# Mutations in a minibinder against a bacterial GGDEF domain-containing protein

The target was a GGDEF domain-containing protein from bacteria.

Target sequence: MAKIIPLEYLETVVEHSISNMKRIKKELALAEVIESVHFISLAILNINLNTKEYADDFTKTIGGVLRDSDIICAKNGFIYLFLPGTNFEGVMDIMNDFKEFYDGIFDYVVAAYLLSDIKNTARILPDLRKLASDKGWKV

Starting binder sequence: MKELVRSLLNKVEKYKDNGALAGHIDTEDDGIRLIIYAFYNEDGELMLKGKVTVNGETEVIIMEVDLDEKDEAVEEFVEAYEEIVEELQ

Predicted complex (target, then binder):
């Protein structure tokens, strides 16, 4: 079950997770075959498109199908996801499953990273929010 | 369609400088659901993938993209998309 945290802590959790994952990758000779140490994915889901009834259930439902390492933040009708160890195709499969599994209506933006390609961790959340802003969302 | 795919490839290019691997479009119009995403695979090749659903049937487009030939990639994707829609409608 994914952990739900306040949004103000998300940046620190993301930075800490990346730092820890990079250290593990560097210290383990076989880390290259372990996909969970190579990728992270993030998403923002706009659930303001739901009816009120479906929105109350949404966070509990997605938290139940995500992993213990996954992070959910909810604020102002937006859901932020941090999915350490999930590559881009993985997060797209998750979004598709949510659309098929859940009767509510939502839209989303996604960013995925290969850990070794991240040059500035502090840009990750602003860049994700920029993707959302390009859709007209006030995140 | 061409403008949507072109804008997706431009977004992938824009965010690559900090290592972002992907962009996506997810739309539904006239009973046709289209999910398009672009990502770099493990070999560093840019892939463009489309999932087209019409009347509950899904077909997949997968192609490699050369960013130096974006217009050709857009044309190839749109041609494949139109063939799928015609076949499934």
């Amino acid at each position: 079950m994914a952990k739900i945290i306040p949004l103000e802590y998300l940046e620190t959790v993301v930075e800490h997770s990346i730092s820890n994952m990079k250290r593990i990758k560097k210290e383990l000779a076989l880390a290259e075959v372990i996909e969970s140490v190579h990728f992270i994915s993030l998403a923002i889901l706009n659930i303001n498109l739901n009816t009120k009834e479906y929105a109350d259930d949404f966070t509990k439902t997605i938290g139940g199908v995500l992993r213990d390492s996954d992070i959910i933040c909810a604020k102002n009708g937006f859901i932020y996801l941090f999915l350490p160890g999930t590559n881009f195709e993985g997060v797209m499969d998750i979004m598709n499953d949510f659309k098929e599994f859940y009767d509510g209506i939502f839209d989303y933006v996604v960013a995925a990273y290969l850990l070794s390609d991240i040059k500035n961790t502090a840009r990750i959340l602003p860049d994700l929010r920029k993707l959302a802003s390009d859709k007209g969302w006030k995140v | 369609m061409k403008e949507l795919v072109r804008s997706l490839l431009n977004k992938v290019e824009k965010y690559k400088d900090n290592g972002a691997l992907a962009g996506h479009i997810d739309t539904e119009d006239d009973g046709i659901r289209l999910i398009i995403y672009a990502f770099y695979n493990e070999d560093g090749e840019l892939m463009l993938k489309g999932k087209v659903t019409v009347n509950g049937e899904t077909e997949v487009i997968i192609m490699e993209v050369d960013l130096d030939e974006k217009d050709e990639a857009v044309e190839e994707f749109v041609e494949a998309y139109e063939e799928i829609v015609e076949e499934l409608q």

All structures and outcomes here were computed, and none rests on a binding measurement.

## Binder strands and the loop after helix 1

Round 1 introduced R33K in strand 2 of the binder. The starting design served as the reference (the best design so far), but it could not be placed reliably on the target, so R33 had no known partners. Predicted binding was reduced. Lysine kept the positive charge, and the placement remained uncertain.

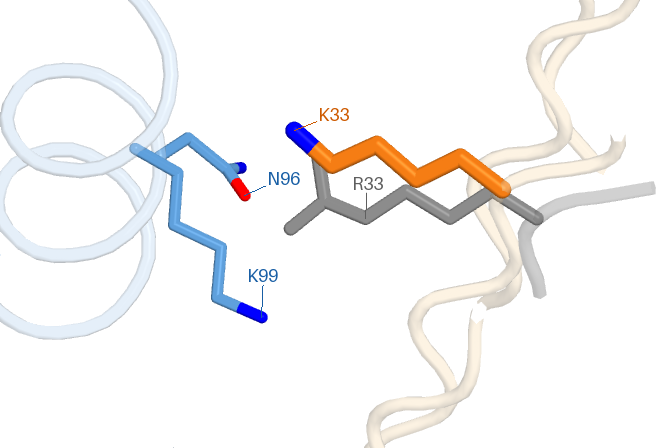
R33K near target N96 and K99, with the old side chain in gray, the new one in orange and target residues in blue. These views use one predicted model apiece and draw its polar contacts as dashes; the discussion ignores those that don't recur across predictions.

Round 2 paired D17Q in the loop with Y37I in strand 2, again with no established contacts. The pair was expected to hurt. It removed a charge and an aromatic ring, but without a dependable model of the complex, neither loss could be blamed.

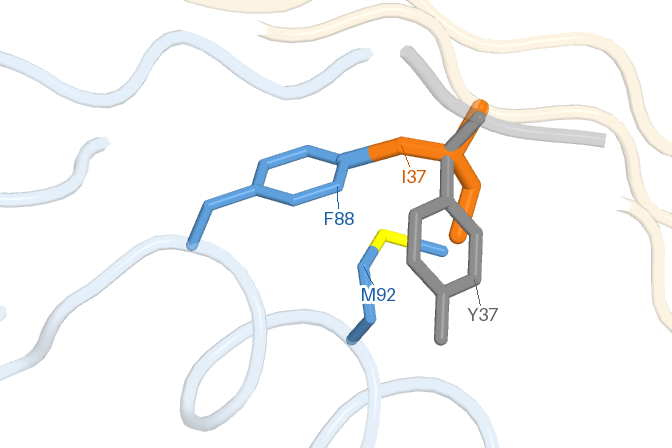
Y37I with target F88 and M92.

In round 3, A20S and H24W changed two loop residues whose partners were also unknown. Predicted binding fell, and the added hydroxyl and larger ring left the binding mode unresolved.

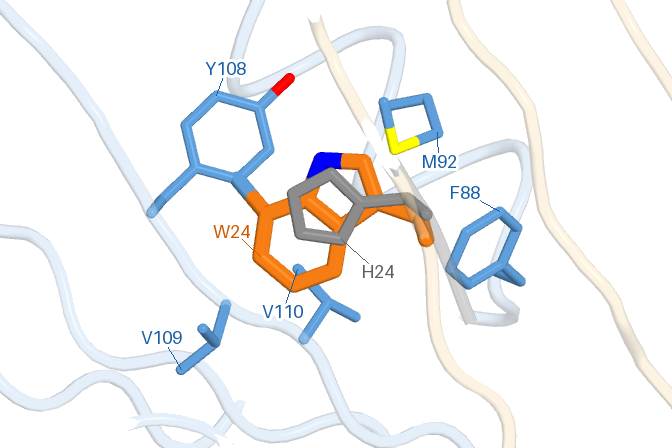
H24W with target F88, M92, Y108, V109 and V110.

Round 4 put phenylalanine at two positions in the same unplaced loop, through G19F and H24F. This was expected to hurt. The extra hydrophobic surface produced no credible docking arrangement.

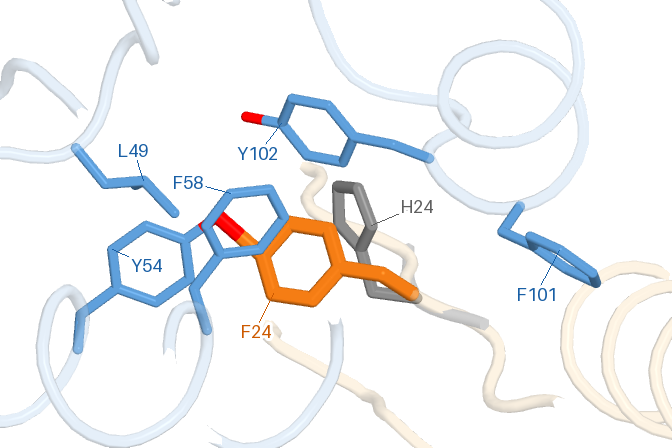
H24F with target L49, Y54, F58, F101 and Y102, the old binder superposed on the new pose.

Round 5 combined N18I and H24K, likewise at loop positions without defined contacts. Predicted binding was reduced, with no trustworthy interface to explain why. The starting design remained the reference.

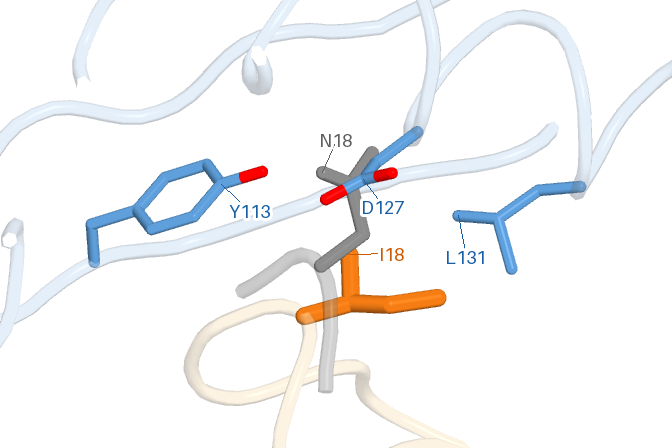
N18I with target Y113, D127 and L131, the old binder superposed on the new pose.

Round 6 made A22V in the loop and V60T in strand 4, neither of which had an assignable partner beforehand. Predicted binding was greatly improved, and both mutations entered the reference. The binder now had a defined position, with V22 against target A111 and L131 and T60 making no persistent target contact. Valine may have suited that nonpolar patch, or threonine may have acted through the binder's fold; the round did not separate them.

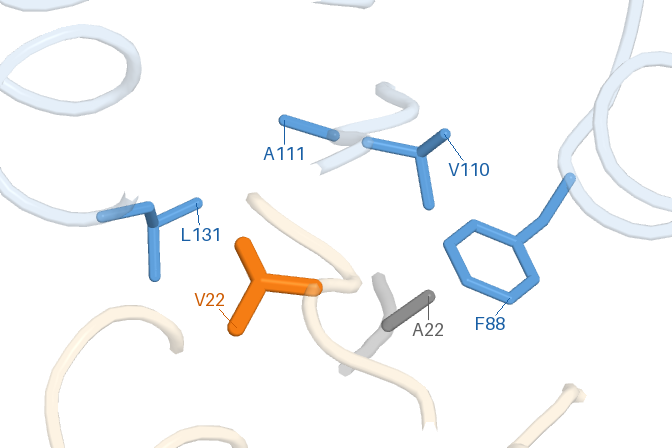
A22V with target F88, V110, A111 and L131.

## The loop opposite target R123

Round 7 tested D17S, where the binder's aspartate had formed a salt bridge with target R123. The mutation was expected to hurt and was dropped. S17 held no lasting contact, and binder N18 lost its packing against target N120, although binder K11 gained contact with target L131. Removing the charge pair probably loosened this part of the loop.

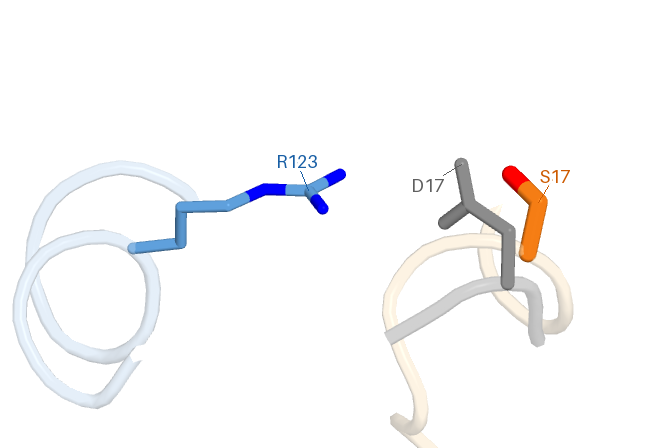
D17S with target R123.

Round 8 combined D17V, at the same salt bridge, with R33H, whose arginine had only grazed target N96 and K99. Predicted binding was essentially unchanged, so the reference stayed. V17 brushed target K119, H33 brushed target N96, and binder N18 again lost its packing with target N120. Meanwhile, binder H24 met target F88, and binder D26 formed a salt bridge with target K99. These gains may have offset the lost bridge to R123, which was apparently not indispensable.

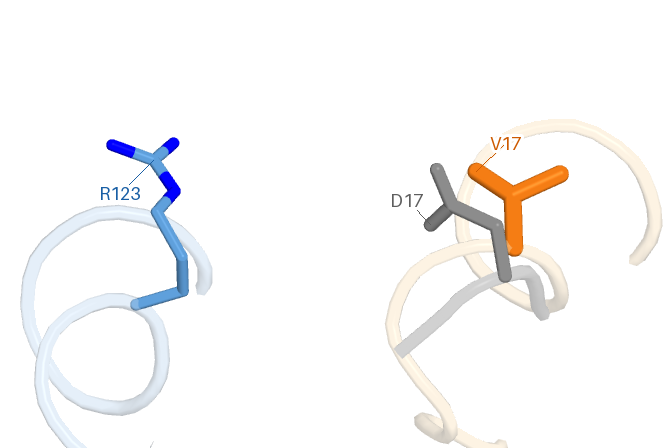
D17V with target R123.

## Peripheral positions and the patch at target L131

Round 9 introduced Y40L in binder strand 2, where tyrosine had no steady partner on the target. Predicted binding was improved, and this variant became the reference. L40 lightly touched target L114 and D117. Binder D26 gained a salt bridge with target K99, though binder R33 also came close to that like-charged lysine. The smaller, nonaromatic side chain may have let the binder settle more favorably.

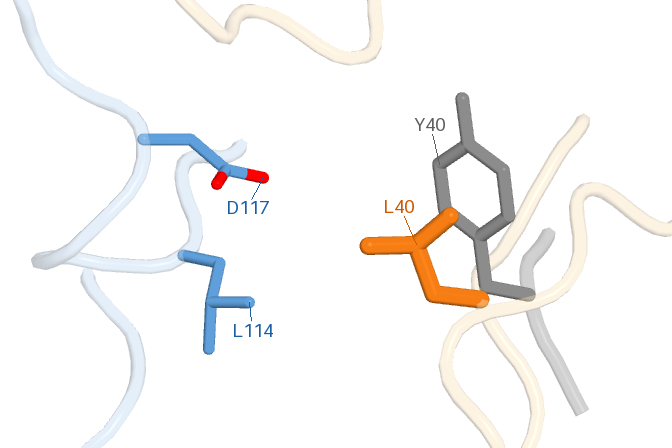
Y40L with target L114 and D117.

In round 10, L40F replaced that lightly engaged leucine, and K51R replaced a strand 3 lysine that had only skimmed target D93. Together they were expected to hurt, and neither was kept. R51 formed a salt bridge with D93, and binder R33 no longer lay close to target K99, but F40 had no stable contact. An aromatic ring may fit poorly at position 40, as with tyrosine, although the arginine's share of the result was unknown.

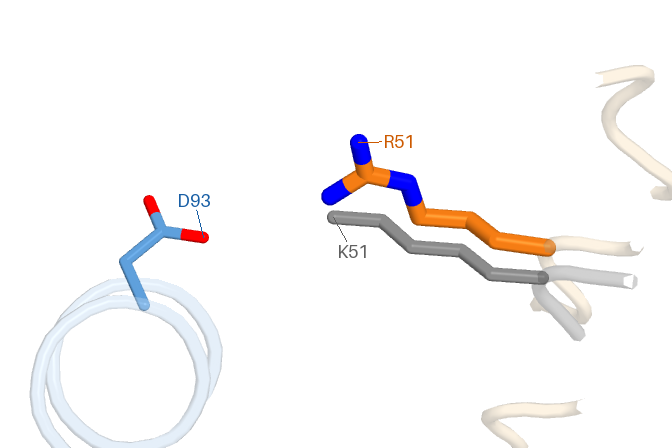
K51R with target D93.

Round 11 made R6Y in binder helix 1, at a residue with no regular target contact. Predicted binding declined, and the mutation was discarded. Y6 did not engage the target either, while the backbone hydrogen bond between binder G23 and target V110 disappeared. The effect was presumably indirect, and the contacts did not reveal its route.

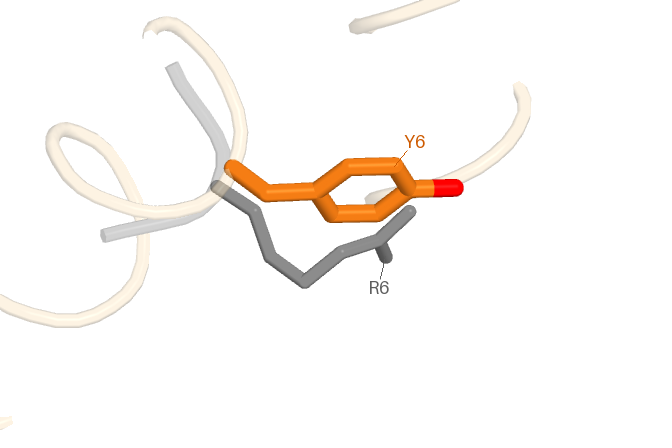
R6Y, with no target residue near enough to be drawn.

Round 12 reversed an earlier mutation with V22A and added E76A in binder helix 2. V22 had rested against target A111 and L131, whereas E76 had no steady partner. Predicted binding was improved, and both were carried forward. A22 retained only the L131 contact, A76 stayed out of the interface, and binder H24 gained packing against target V110. A smaller residue may have let the loop lie closer, or A76 may have stabilized its helix. Either way, valine at position 22 was not needed to maintain the predicted complex.

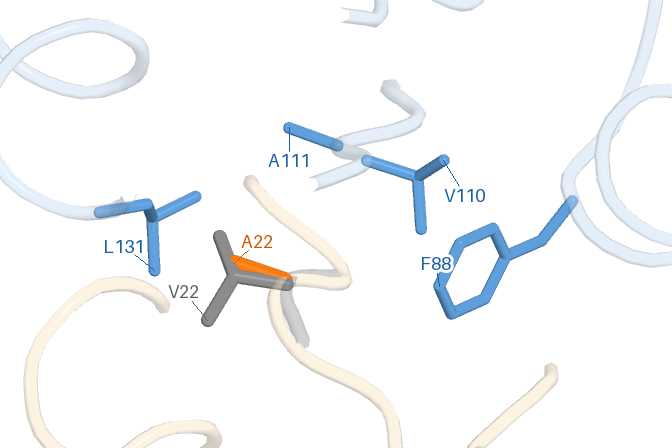
V22A with target F88, V110, A111 and L131.

## Along the target strand and its flanking helices

Round 13 combined D26L in strand 1 with F39H in strand 2. Binder D26 had formed a salt bridge with target K99 and both hydrogen-bonded to and packed against target Y108; binder F39 had just reached target E89. Predicted binding was greatly reduced, and the binder could no longer be placed reliably. Leucine cannot supply the polar interactions of aspartate, a plausible cause, though F39H may also have disturbed the fold.

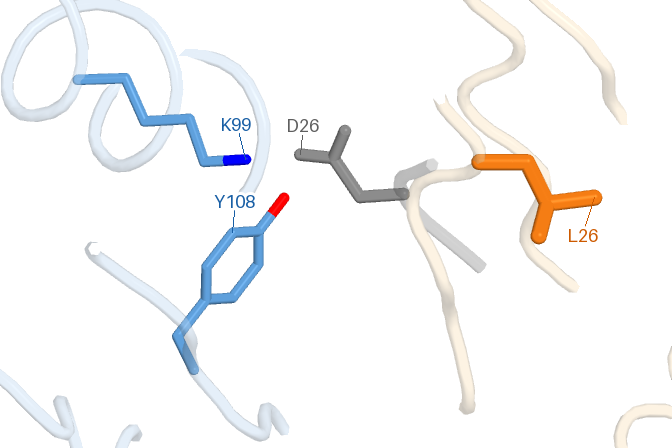
D26L with target K99 and Y108, the variant superposed on the earlier design's pose.

Round 14 introduced A20S and G23F in the loop. A20 had lain against target Y113, and G23 had shared a backbone hydrogen bond with target V110. The pair was expected to hurt severely, and no well-defined complex remained. A bulky ring in place of glycine may have obstructed backbone pairing, while serine made a nonpolar contact more polar; their effects were not isolated.

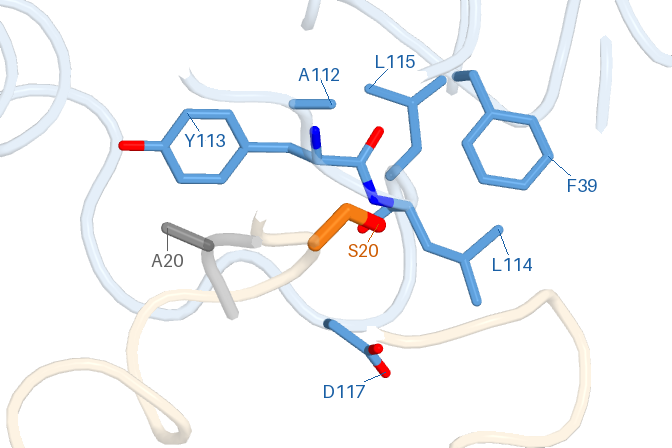
A20S with target F39, A112, Y113, L114, L115 and D117, the variant superposed on the earlier design's pose.

Round 15 returned to the salt bridge with target R123 through the single mutation D17W. Predicted binding dropped sharply, and the binder's position became uncertain. Because serine and valine had also removed the charge without dislodging the binder, the bulk of tryptophan probably added to the damage.

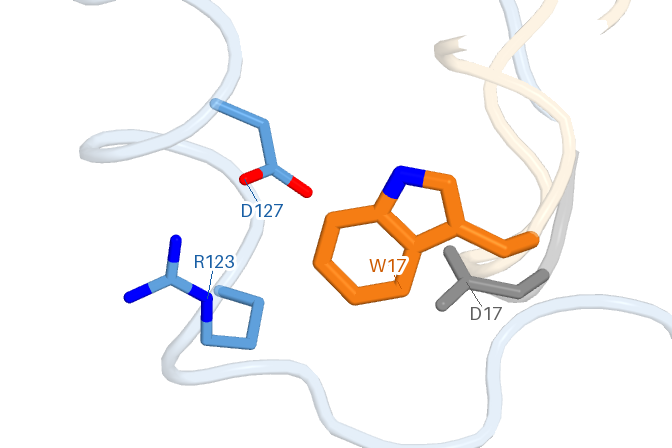
D17W with target R123 and D127.

Round 16 made L21M and H24G. Binder L21 had contacted target F88 and formed a backbone hydrogen bond with target A112. Binder H24 had nestled against target M92, Y108 and V110 and hydrogen-bonded to the Y108 backbone. Predicted binding was greatly reduced, with no reliable interface left. Glycine removed both the ring and its hydrogen-bonding ability, a likely cause, although methionine may have contributed.

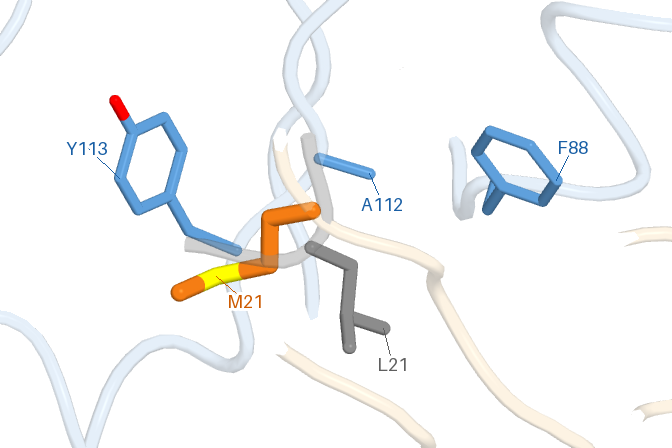
L21M with target F88, A112 and Y113.

Round 17 tested Y15F in binder helix 1, where tyrosine had leaned on target D127, K130 and L131. Predicted binding was about unchanged, and the reference was retained. F15 kept the same partners, suggesting that the ring mattered more than the hydroxyl. Elsewhere, binder K14 gained a salt bridge with target D134, and binder H24 lost contact with target V110.

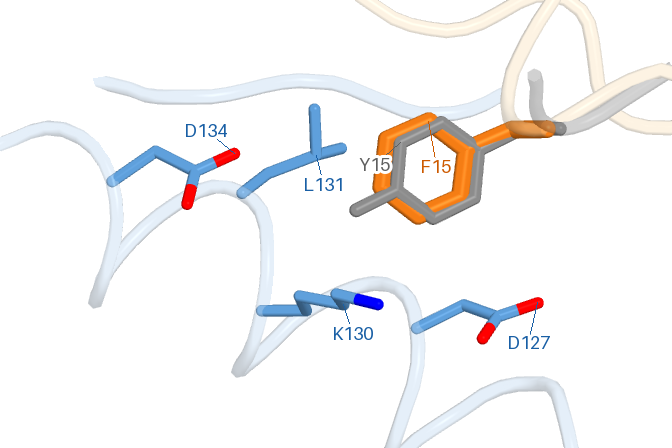
Y15F with target D127, K130, L131 and D134.

Round 18 combined H24L, at the histidine contacting target M92, Y108 and V110, with Y37V, whose tyrosine had covered target F88, E89 and M92. These mutations were expected to hurt greatly, and the binding mode was no longer defined. Both replaced rings near M92 with aliphatic groups, so poorer packing and loss of the histidine's hydrogen bond were plausible causes.

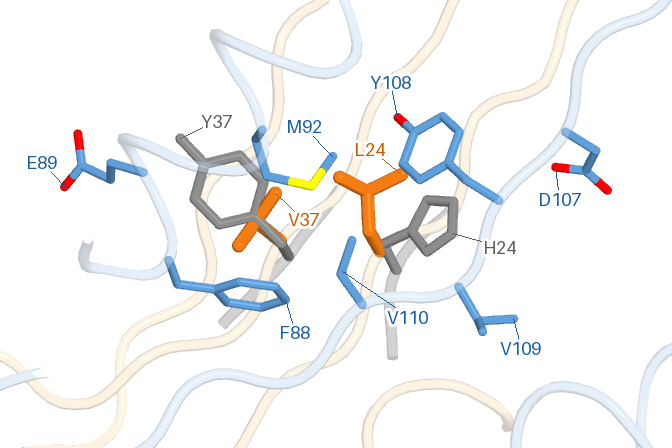
H24L and Y37V with target F88, E89, M92, D107, Y108, V109 and V110, the variant superposed on the earlier design's pose.

## The resulting interface

The best design was the reference from round 12, which differed from the start by Y40L, V60T and E76A. Its predicted binding was greatly improved over the start, and its interface was modelled with confidence, although none of those residues was a main target contact.

Final binder sequence: MKELVRSLLNKVEKYKDNGALAGHIDTEDDGIRLIIYAFLNEDGELMLKGKVTVNGETETIIMEVDLDEKDEAVEAFVEAYEEIVEELQ

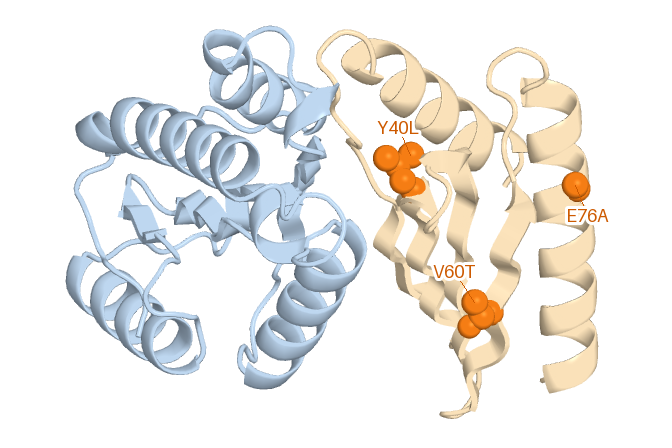
The final complex, with the target in pale blue, the binder in pale orange and side chains differing from the start as orange spheres.

The predictions favor a binder loop that pairs with the target strand, through backbone hydrogen bonds from binder L21 to target A112 and binder G23 to target V110. Small binder residues at 20 and 22 fit against target Y113 and L131. Binder L21, H24 and Y37 cover the hydrophobic surface around target F88 and M92, with histidine also supplying a hydrogen bond to the target Y108 backbone. Evidence for these side chains came largely from paired mutations, so their individual importance remains uncertain. At binder position 15, either tyrosine or phenylalanine suits the patch at target L131.

Around this core, the models favor complementary charges: binder D17 and D26 opposite target R123 and K99, and binder K49 and K51 opposite target E89 and D93. Binder N18 adds hydrogen bonds to the backbone of target K119 and N120. The predictions argue against bulk at binder positions 17 and 23, aromatic rings at 40, and stripping the polar or ring contacts from 24, 26 and 37.